# Fitting a minibinder to a phage head morphogenesis domain

How does a small protein cover a surface that is greasy in some places and charged in others? The site on this target, a phage head morphogenesis domain-containing protein from Pseudomonadota, mixes leucines, isoleucines and aromatic rings with lysines, arginines and glutamates across helices, strands and loops.

Target sequence: MLSTVKFNSAKVTNAVKADLRANIDKLPEFDGSHFELIYDSALASIQAGRKLSILYQAIIKLAVPSMTKIRAGEIAEFLNNQATAIMEQEQQLALGITHAFWCYSSAPCMAHPKNPSEEEIKQDKAHKAADGKRYEVATGMYLDNSWTLPGRGWGCKCYSRSVIPGLA

The starting minibinder has 68 residues, with two helices joined by a loop: LSLALKIVLNLLERFFEGYGGNDYDDYFDDDDDEDYEDVRRRRRDFNRRRRQKLRWLEEQFRRALRQQ

A model of the two together, with the target as the first chain:
């Protein structure tokens, strides 16, 4: 009899929810009156399998002064990607996957590549240099003076390729 | 089923649950907005990443089948 391993990316753990709340709280554009709408909309986007329109429209409808469509899109991608990077780590560990490769996509790890900050430029260089490197899923990779995962950084577009036990 | 094949099948299921949606493109329906070039670039970058990951998963699936 085959063992049943159910793995549902729509399930969001308390650890992911706490991380999401902390990341919203750090954004300078929002105050306490905005928090629950943004949190609920981000969670809905995640649970729907990346339906960024839910989160983007919630941000736009707040009519925050100086909020642009570009900035709202950057925030929506950041909040969804940061949460789902942890969800992927949790799913990898649950499947017995202990190692993965850091993969640099063909897109810069920059939220605003037309006018990137110095921090974004440094991030992109470090993540490009990490391409093809093996890392422990439970630990992540030490980049930019912190332990991180593919997709966690602001504007990060890197992804993970699991090392499949028994295949390599 | 081998362990490798079970894992790959689970990874494929998660991929389609987590990468199946493209609905974020709908919130940028207005083609006359001056900022839509940036949105199109983000969409293109995501779709390229999605294809790269799917191709890799499909190859793992084929390898797991041959090994079984």
């Amino acid at each position: 009899m085959l063992s049943t391993v159910k793995f549902n990316s729509a399930k969001v753990t308390n650890a992911v929810k706490a991380d999401l709340r902390a990341n919203i709280d750090k954004l300078p554009e929002f105050d306490g009156s905005h928090f629950e709408l943004i949190y609920d909309s981000a969670l809905a986007s995640i649970q729907a399998g990346r339906k960024l329109s839910i989160l983007y429209q919630a941000i736009i409808k707040l009519a925050v002064p100086s909020m642009t469509k570009i900035r709202a899109g950057e925030i929506a991608e950041f909040l969804n990607n940061q949460a789902t990077a942890i969800m992927e780590q949790e799913q990898q560990l649950a499947l017995g996957i202990t190692h993965a490769f850091w993969c640099y996509s063909s897109a810069p790890c920059m939220a605003h590549p037309k006018n990137p900050s110095e921090e974004e430029i440094k991030q992109d260089k470090a993540h490009k240099a990490a391409d093809g490197k093996r890392y422990e899923v439970a630990t992540g990779m030490y980049l930019d003076n912190s332990w991180t995962l593919p997709g966690r950084g602001w504007g990060c577009k890197c992804y993970s390729r699991s090392v499949i036990p028994g295949l390599a | 089923l081998s362990l490798a094949l079970k894992i790959v099948l689970n990874l494929l299921e998660r991929f389609f649950e987590g990468y199946g949606g493209n609905d974020y493109d709908d919130y940028f329906d207005d083609d006359d907005d001056e900022d839509y070039e940036d949105v199109r670039r983000r969409r293109r970058d995501f779709n390229r990443r999605r294809r790269q990951k799917l191709r890799w998963l499909e190859e793992q699936f084929r390898r797991a089948l041959r090994q079984q």

All structures and binding outcomes here come from computational prediction, not measurement. Each mutant is built on and compared with the baseline, the best design so far, and its mutations are carried forward only if it does better.

## E17K, Y27M, F46D and Q67N

Binder Glu17 in helix 1 grazes target Phe7, and loop residue Tyr27 rests on target Leu52, Ser53 and Tyr56. In helix 2, Phe46 meets target Arg50, and Gln67 hydrogen-bonds to the backbone of target Gly166. Which way does predicted binding move when all four change?

Prediction: Nowhere; it stays about flat.

Met27 keeps those neighbours and adds a backbone hydrogen bond to target Gln57. Asp46 forms a salt bridge with Arg50, but Asn67 loses the Gly166 bond. Gains and losses may cancel.

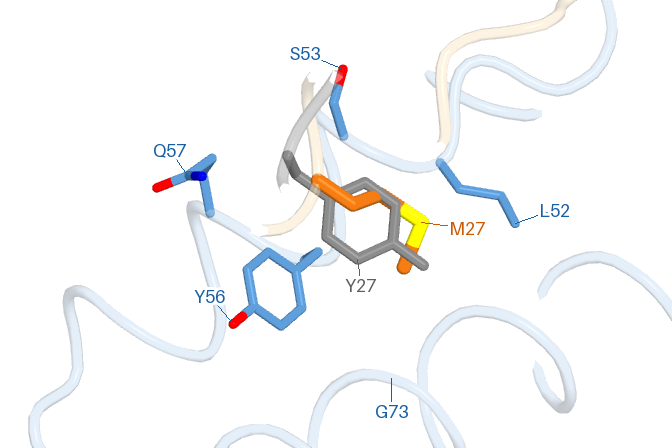
Y27M, with the old side chain in gray, the new in orange, and target residues including Leu52, Tyr56 and Gln57 in blue. Each close-up shows one of several predicted models, with close polar atoms joined by dashes; the text goes by what most predictions agree on, which may be fewer bonds.

## K6R

Binder Lys6, early in helix 1, leans on target Leu2. Would the K6R mutant be preferred over the baseline?

Prediction: No; neither is expected to bind better.

Arg6 keeps the charge but finds no lasting partner, suggesting that the Leu2 contact matters little.

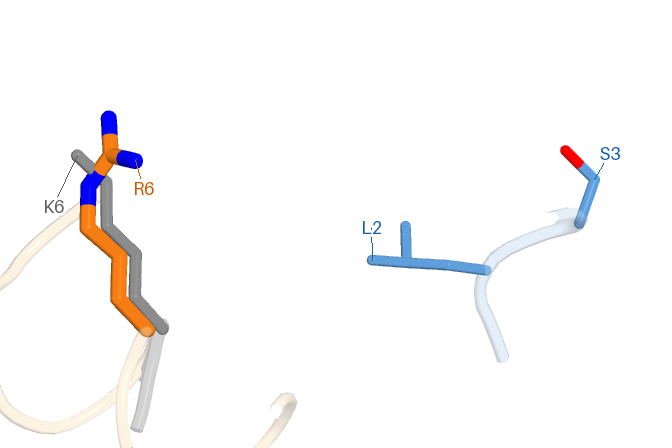
K6R beside target Leu2 and Ser3.

## N10D

Binder Asn10 in helix 1 lies against target Leu95. How does N10D compare with the baseline in predicted affinity?

Prediction: It matches closely.

Aspartate, similar in size, still touches Leu95, and its charge appears tolerated.

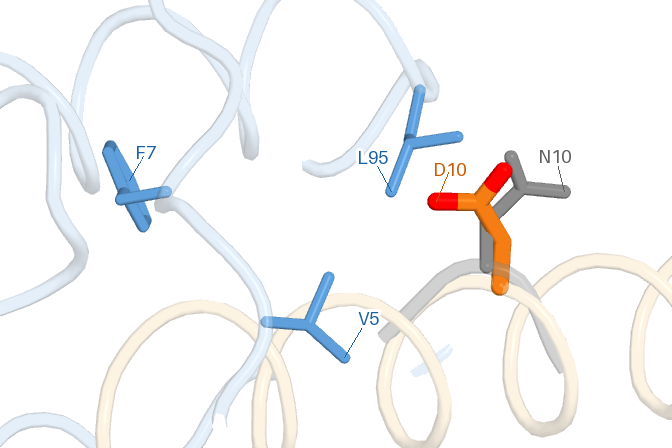
N10D with target Val5, Phe7 and Leu95.

## R63N

Late in helix 2, binder Arg63 touches target Leu167 and hydrogen-bonds to its backbone. Does R63N improve modelled binding?

Prediction: No, it is roughly neutral.

Asn63 still reaches Leu167 but loses the hydrogen bond, which therefore looks dispensable.

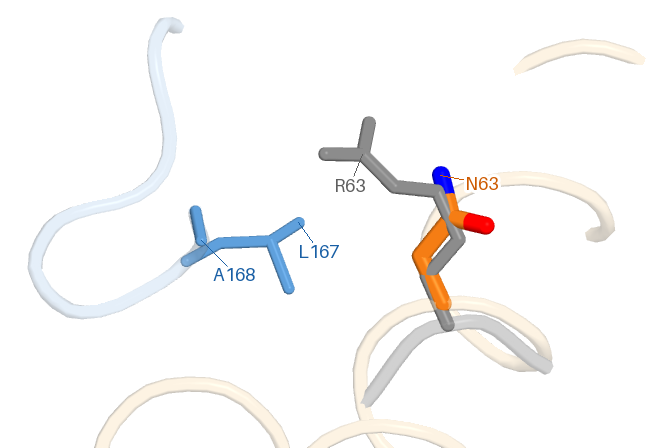
R63N near target Leu167 and Ala168.

## F28Q

Phe28 in the binder's loop sits against target Tyr56. Does F28Q push predicted affinity up or down?

Prediction: Neither direction, it seems.

Gln28 makes no persistent contact, so the aromatic pairing probably contributes little.

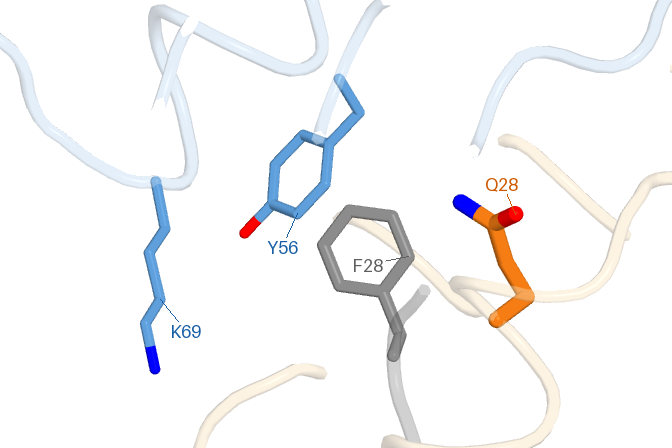
F28Q with target Tyr56 and Lys69.

## N10F, E13Q, E17D and Y27W

Binder Asn10 touches target Leu95, Glu13 has no regular partner, Glu17 brushes target Phe7, and Tyr27 covers target Leu52, Ser53 and Tyr56. Where do these mutations take computed binding?

Prediction: It stays about level.

Phe10 stays on Leu95, Gln13 remains free, Asp17 settles against Phe7, and Trp27 also reaches target Gly73. Bigger rings seem to offer no net benefit in this combination.

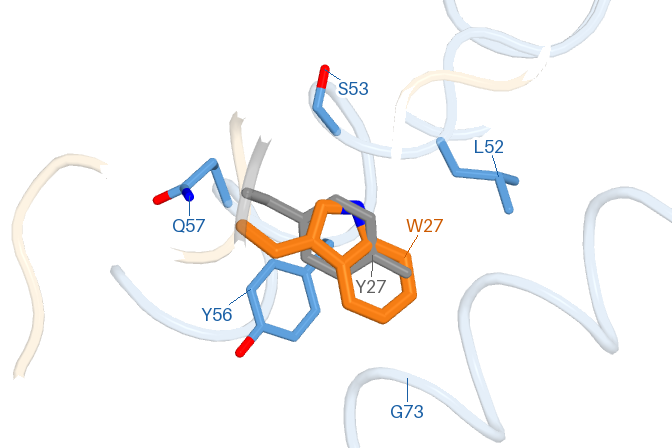
Y27W among target Leu52, Ser53, Tyr56 and Gly73.

## N10I

Binder Asn10 presents a polar amide to the nonpolar target Leu95. Would isoleucine be preferred here?

Prediction: No; the two designs are expected to bind similarly.

Ile10 keeps the same partner. Asparagine, aspartate, phenylalanine and isoleucine all meet Leu95, which suggests an undemanding position.

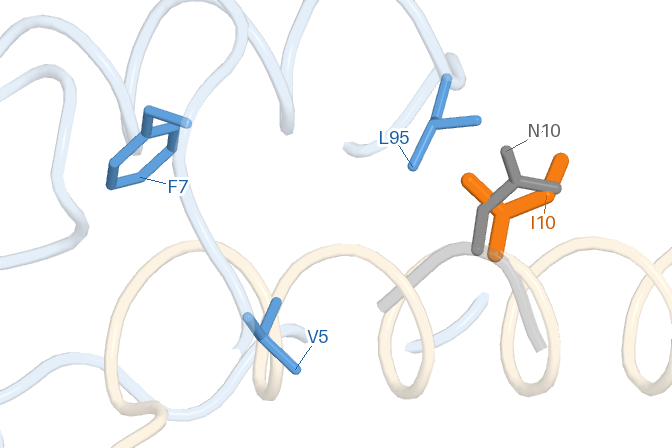
N10I alongside target Val5, Phe7 and Leu95.

## K6L, E17Y, F28Q and D33L

Binder Lys6 touches target Leu2, Glu17 skims target Phe7, and Phe28 meets target Tyr56. Asp33, in the binder's loop, forms a salt bridge with target Lys69. How does this mutant's predicted affinity compare with the baseline's?

Prediction: It falls far short.

The binder shifts on the target. Its Gln28 and Leu33 have no stable partners, and Leu6 moves onto target Ile164, while binder Ile7 leaves target Ile97, Ile164 and Pro165. Losing both the salt bridge and this nonpolar fit may explain the drop. F28Q alone is neutral, and no single mutation can be blamed.

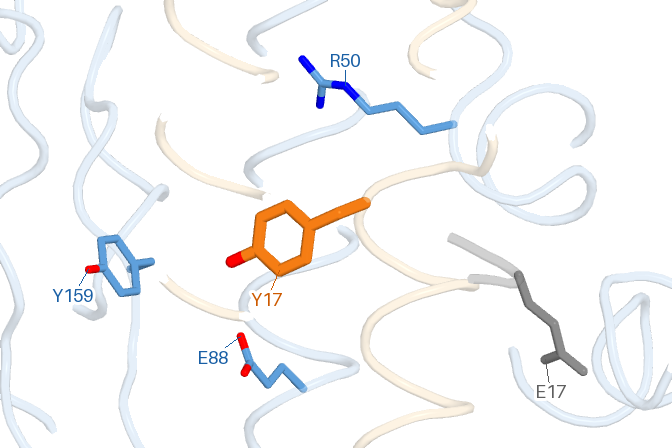
E17Y, with the old binder laid onto the new pose, near target Arg50, Glu88 and Tyr159.

## G18L

Binder Gly18 in helix 1 has no side chain and only grazes target Gly49 and Arg50. Does G18L improve predicted binding?

Prediction: Yes, and this mutant becomes the baseline.

Leu18 nestles against Thr84, Met87 and Glu88 on a target helix, and binder Arg14 gains contact with Met87. Leucine probably covers surface that glycine leaves bare, and it may also steady the binder's helix, since it favors that shape far more than glycine does.

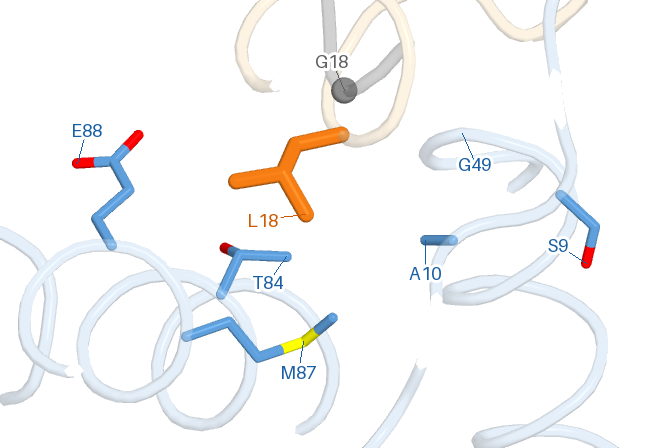
G18L with target Thr84, Met87 and Glu88.

## Y19M

In the baseline, which now carries Leu18, neighbouring Tyr19 touches and hydrogen-bonds to target Glu88. Does Y19M send computed affinity up or down?

Prediction: Apparently neither.

Met19 gives up Glu88 and merely brushes target Gly49. A restored hydrogen bond from binder Gln52 to target Tyr159 may compensate.

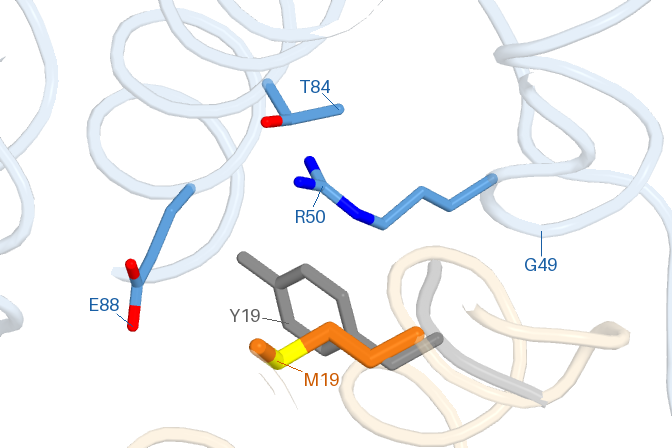
Y19M near target Gly49, Thr84 and Glu88.

## Q60F

Binder Gln60 in helix 2 lies against the nonpolar target residues Ile164 and Leu167. Which way does modelled binding move with Q60F?

Prediction: It hardly moves.

Phe60 keeps both and adds target Arg161, but binder Leu11 loses Ile164. The ring may redistribute packing more than it increases it.

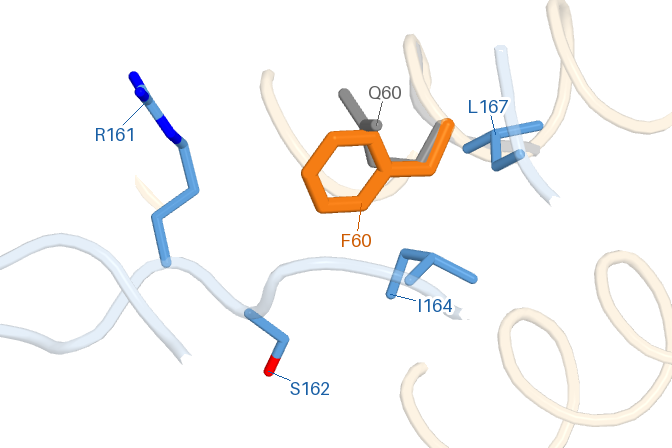
Q60F among target Arg161, Ile164 and Leu167.

## D26S

Asp26 in the binder's loop touches target Ser53. Would D26S be favored over the baseline?

Prediction: No; neither has a clear edge in computed binding.

Ser26 hydrogen-bonds to Ser53. Such a bond may gain little because it replaces bonds to water.

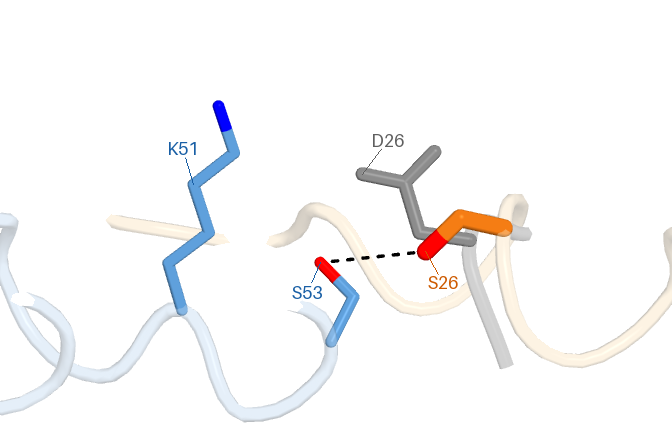
D26S beside target Lys51 and Ser53.

## F16Q

Binder Phe16 in helix 1 rests on target Leu2 and Phe7. How does F16Q measure up in predicted affinity?

Prediction: It comes out close to the baseline.

Gln16 holds neither partner, suggesting that this patch near the start of the target chain contributes little.

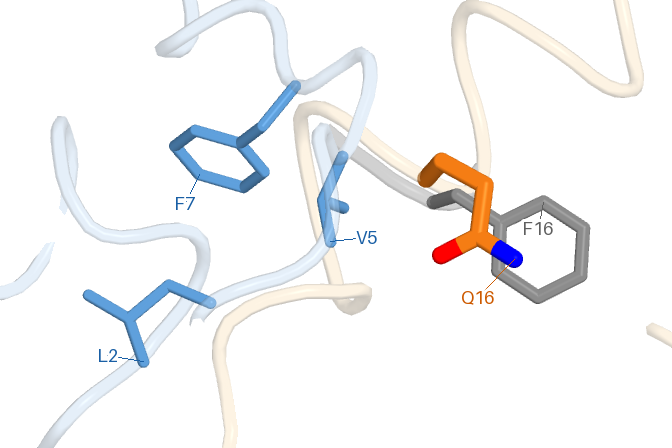
F16Q with target Leu2, Val5 and Phe7.

## R14Q

Binder Arg14 in helix 1 lies along target Met87 and Gln91. Does R14Q strengthen modelled binding?

Prediction: No, it makes little difference.

Gln14 touches target Glu88 and Gln91 and hydrogen-bonds to the Met87 backbone. A positive charge appears unnecessary here.

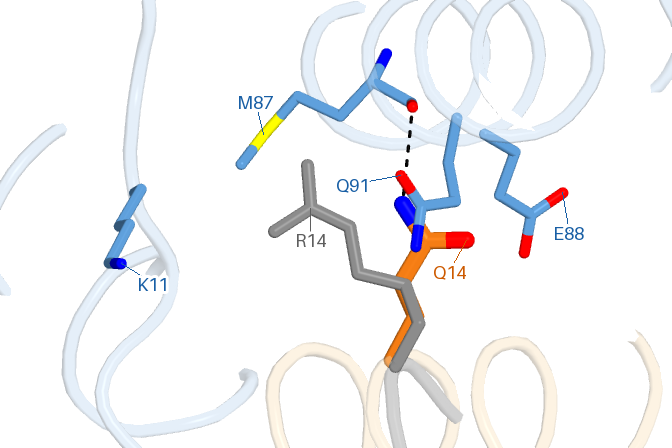
R14Q near target Met87, Glu88 and Gln91.

## L11V, G21M, D23G and R41F

Binder Leu11 in helix 1 fits against target Leu95, Ile97 and Ile164. In the loop, Gly21 shares a backbone hydrogen bond with target Gly49, and Asp23 skims target Arg50 through Leu52. Arg41 in helix 2 meets target Pro113. Do these mutations raise or lower predicted affinity?

Prediction: Neither, it seems.

The shorter Val11 scarcely reaches its partners, Gly23 has none, and Phe41 only grazes target Lys114. New contacts may offset this: Met21 finds target Phe7, and binder Asp38 forms a salt bridge with Lys114.

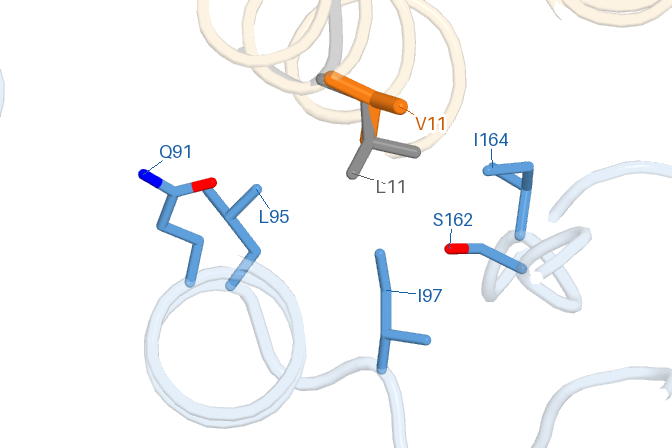
L11V with target Leu95, Ile97 and Ile164.

## D30W, Q52M, W56Q and R63W

Binder Asp30 in the loop pairs with target Lys69. Along helix 2, Gln52 meets target Ser105 and Tyr159, Trp56 covers target Arg161 and Ser162, and Arg63 reaches target Leu167 and Ala168. In which direction does computed binding go?

Prediction: It remains roughly flat.

Trp30 touches Lys69 without the salt bridge, while Met52 and Trp63 keep some packing but lose hydrogen bonds to the target's backbone. Gln56 lies on Tyr159 and Arg161. Continued coverage of much the same surface may explain the tie.

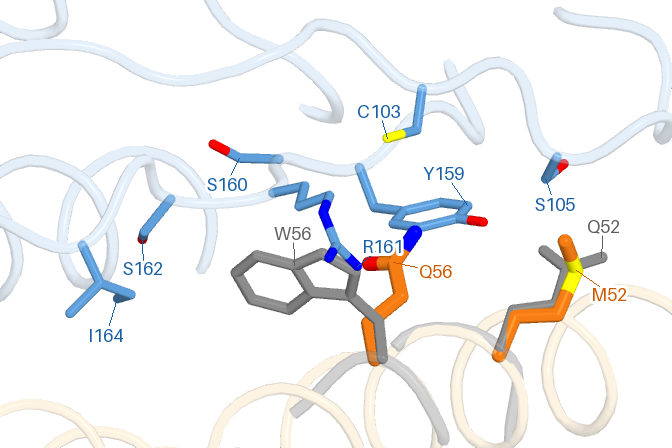
W56Q and Q52M with target Ser105, Tyr159, Arg161 and Ser162.

## R14N, F16Q, D23P and R42A

Binder Arg14 touches target Met87 and Gln91, Phe16 meets target Leu2 and Phe7, and Asp23 brushes the target loop around Arg50. Arg42 in helix 2 forms a salt bridge with target Glu77. Would this mutant be preferred for engaging the target?

Prediction: No; it is expected to bind about as well as the baseline.

Asn14 retains Gln91, and Gln16 retains Leu2. Pro23 fits against target Arg50 and Leu52, with a backbone hydrogen bond to the latter, while Ala42 loses touch. A closer loop fit may balance the lost salt bridge.

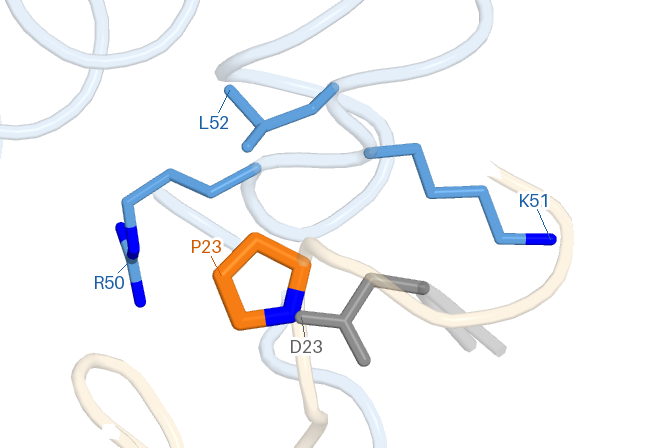
D23P beside target Arg50, Lys51 and Leu52.

## L11Q

Binder Leu11 sits on the nonpolar patch of target Leu95, Ile97 and Ile164. How does a polar glutamine compare in modelled affinity?

Prediction: It roughly equals the baseline.

Gln11 keeps Leu95 and Ile97 and hydrogen-bonds to target Ser162, which plausibly offsets the cost of placing an amide there.

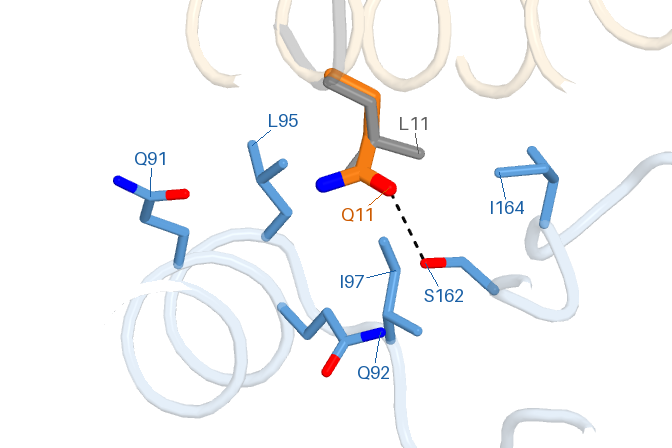
L11Q among target Leu95, Ile97, Ser162 and Ile164.

## R14N, D23P, N47F and R49M

Binder Arg14 rests on target Met87 and Gln91, and Asp23 lightly touches target Arg50 through Leu52. In helix 2, Asn47 has no lasting partner. Binder Arg49 contacts target Ser105, Lys157 and Tyr159, hydrogen-bonds to the Lys157 backbone, and lies near target Arg50. Do these mutations improve predicted binding?

Prediction: Yes, and all four join the baseline.

Asn14 stays on Gln91, Pro23 again fits against Arg50 and bonds backbone to backbone with Leu52, and Phe47 finds no steady partner. Met49 gives up Lys157 but keeps Ser105 and Tyr159 without placing a positive charge near Arg50. Binder Asp26 also gains a salt bridge with target Lys51.

Relief of charge repulsion is a plausible reason, since R14N and D23P bring no net gain alongside F16Q and R42A. That combination could mask a benefit, however, and neither R49M nor N47F is tested alone, so the credit belongs to the group.

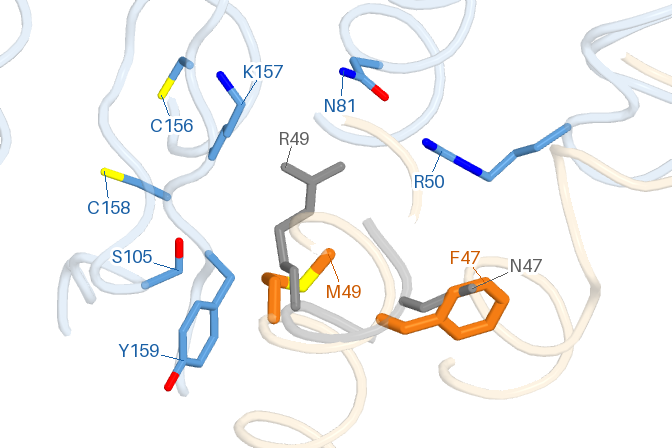
R49M and N47F with target Arg50, Ser105, Lys157 and Tyr159.

## What this target wants from a binder

The best design overall carries R14N, G18L, D23P, N47F and R49M. It is predicted to bind better than the starting design, and its interface is modelled with confidence.

Final sequence: LSLALKIVLNLLENFFELYGGNPYDDYFDDDDDEDYEDVRRRRRDFFRMRRQKLRWLEEQFRRALRQQ

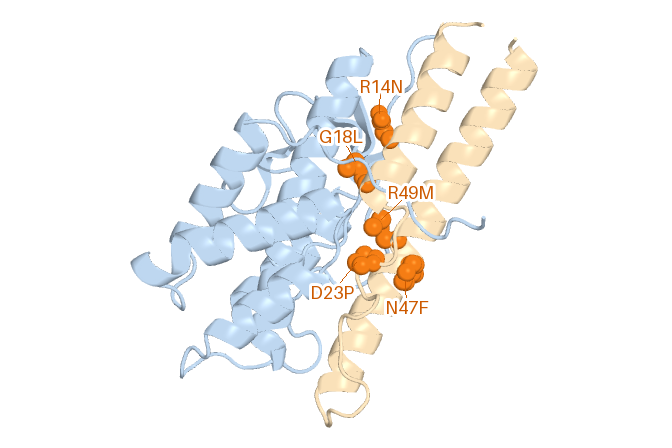
The final complex, with the target in pale blue, the binder in pale orange, and side chains that differ from the start as orange spheres.

On binder helix 1, the predictions favor a nonpolar side chain such as leucine at position 18, against the target helix around Met87. This is the only gain traced to a single mutation. Binder Ile7, Val8 and Leu11 cover the greasy patch around target Ile97 and Ile164, although position 11 also accepts glutamine.

In the loop and helix 2, the predictions favor a combination that includes proline at 23, beside target Leu52, and uncharged methionine at 49, on target Tyr159. Binder Arg42 and Lys53 pair with target Glu77 and Glu88, and acidic loop residues meet target Lys51 and Lys69, though none of these salt bridges is shown to be essential alone.

Binder positions 10, 14, 16, 19, 26, 28, 60 and 63 tolerate the single mutations tried but gain nothing from them. The likely things to avoid are glycine at 18, a positive charge close to target Arg50, and combinations that detach the loop from target Lys69 while pulling binder Ile7 off its nonpolar patch.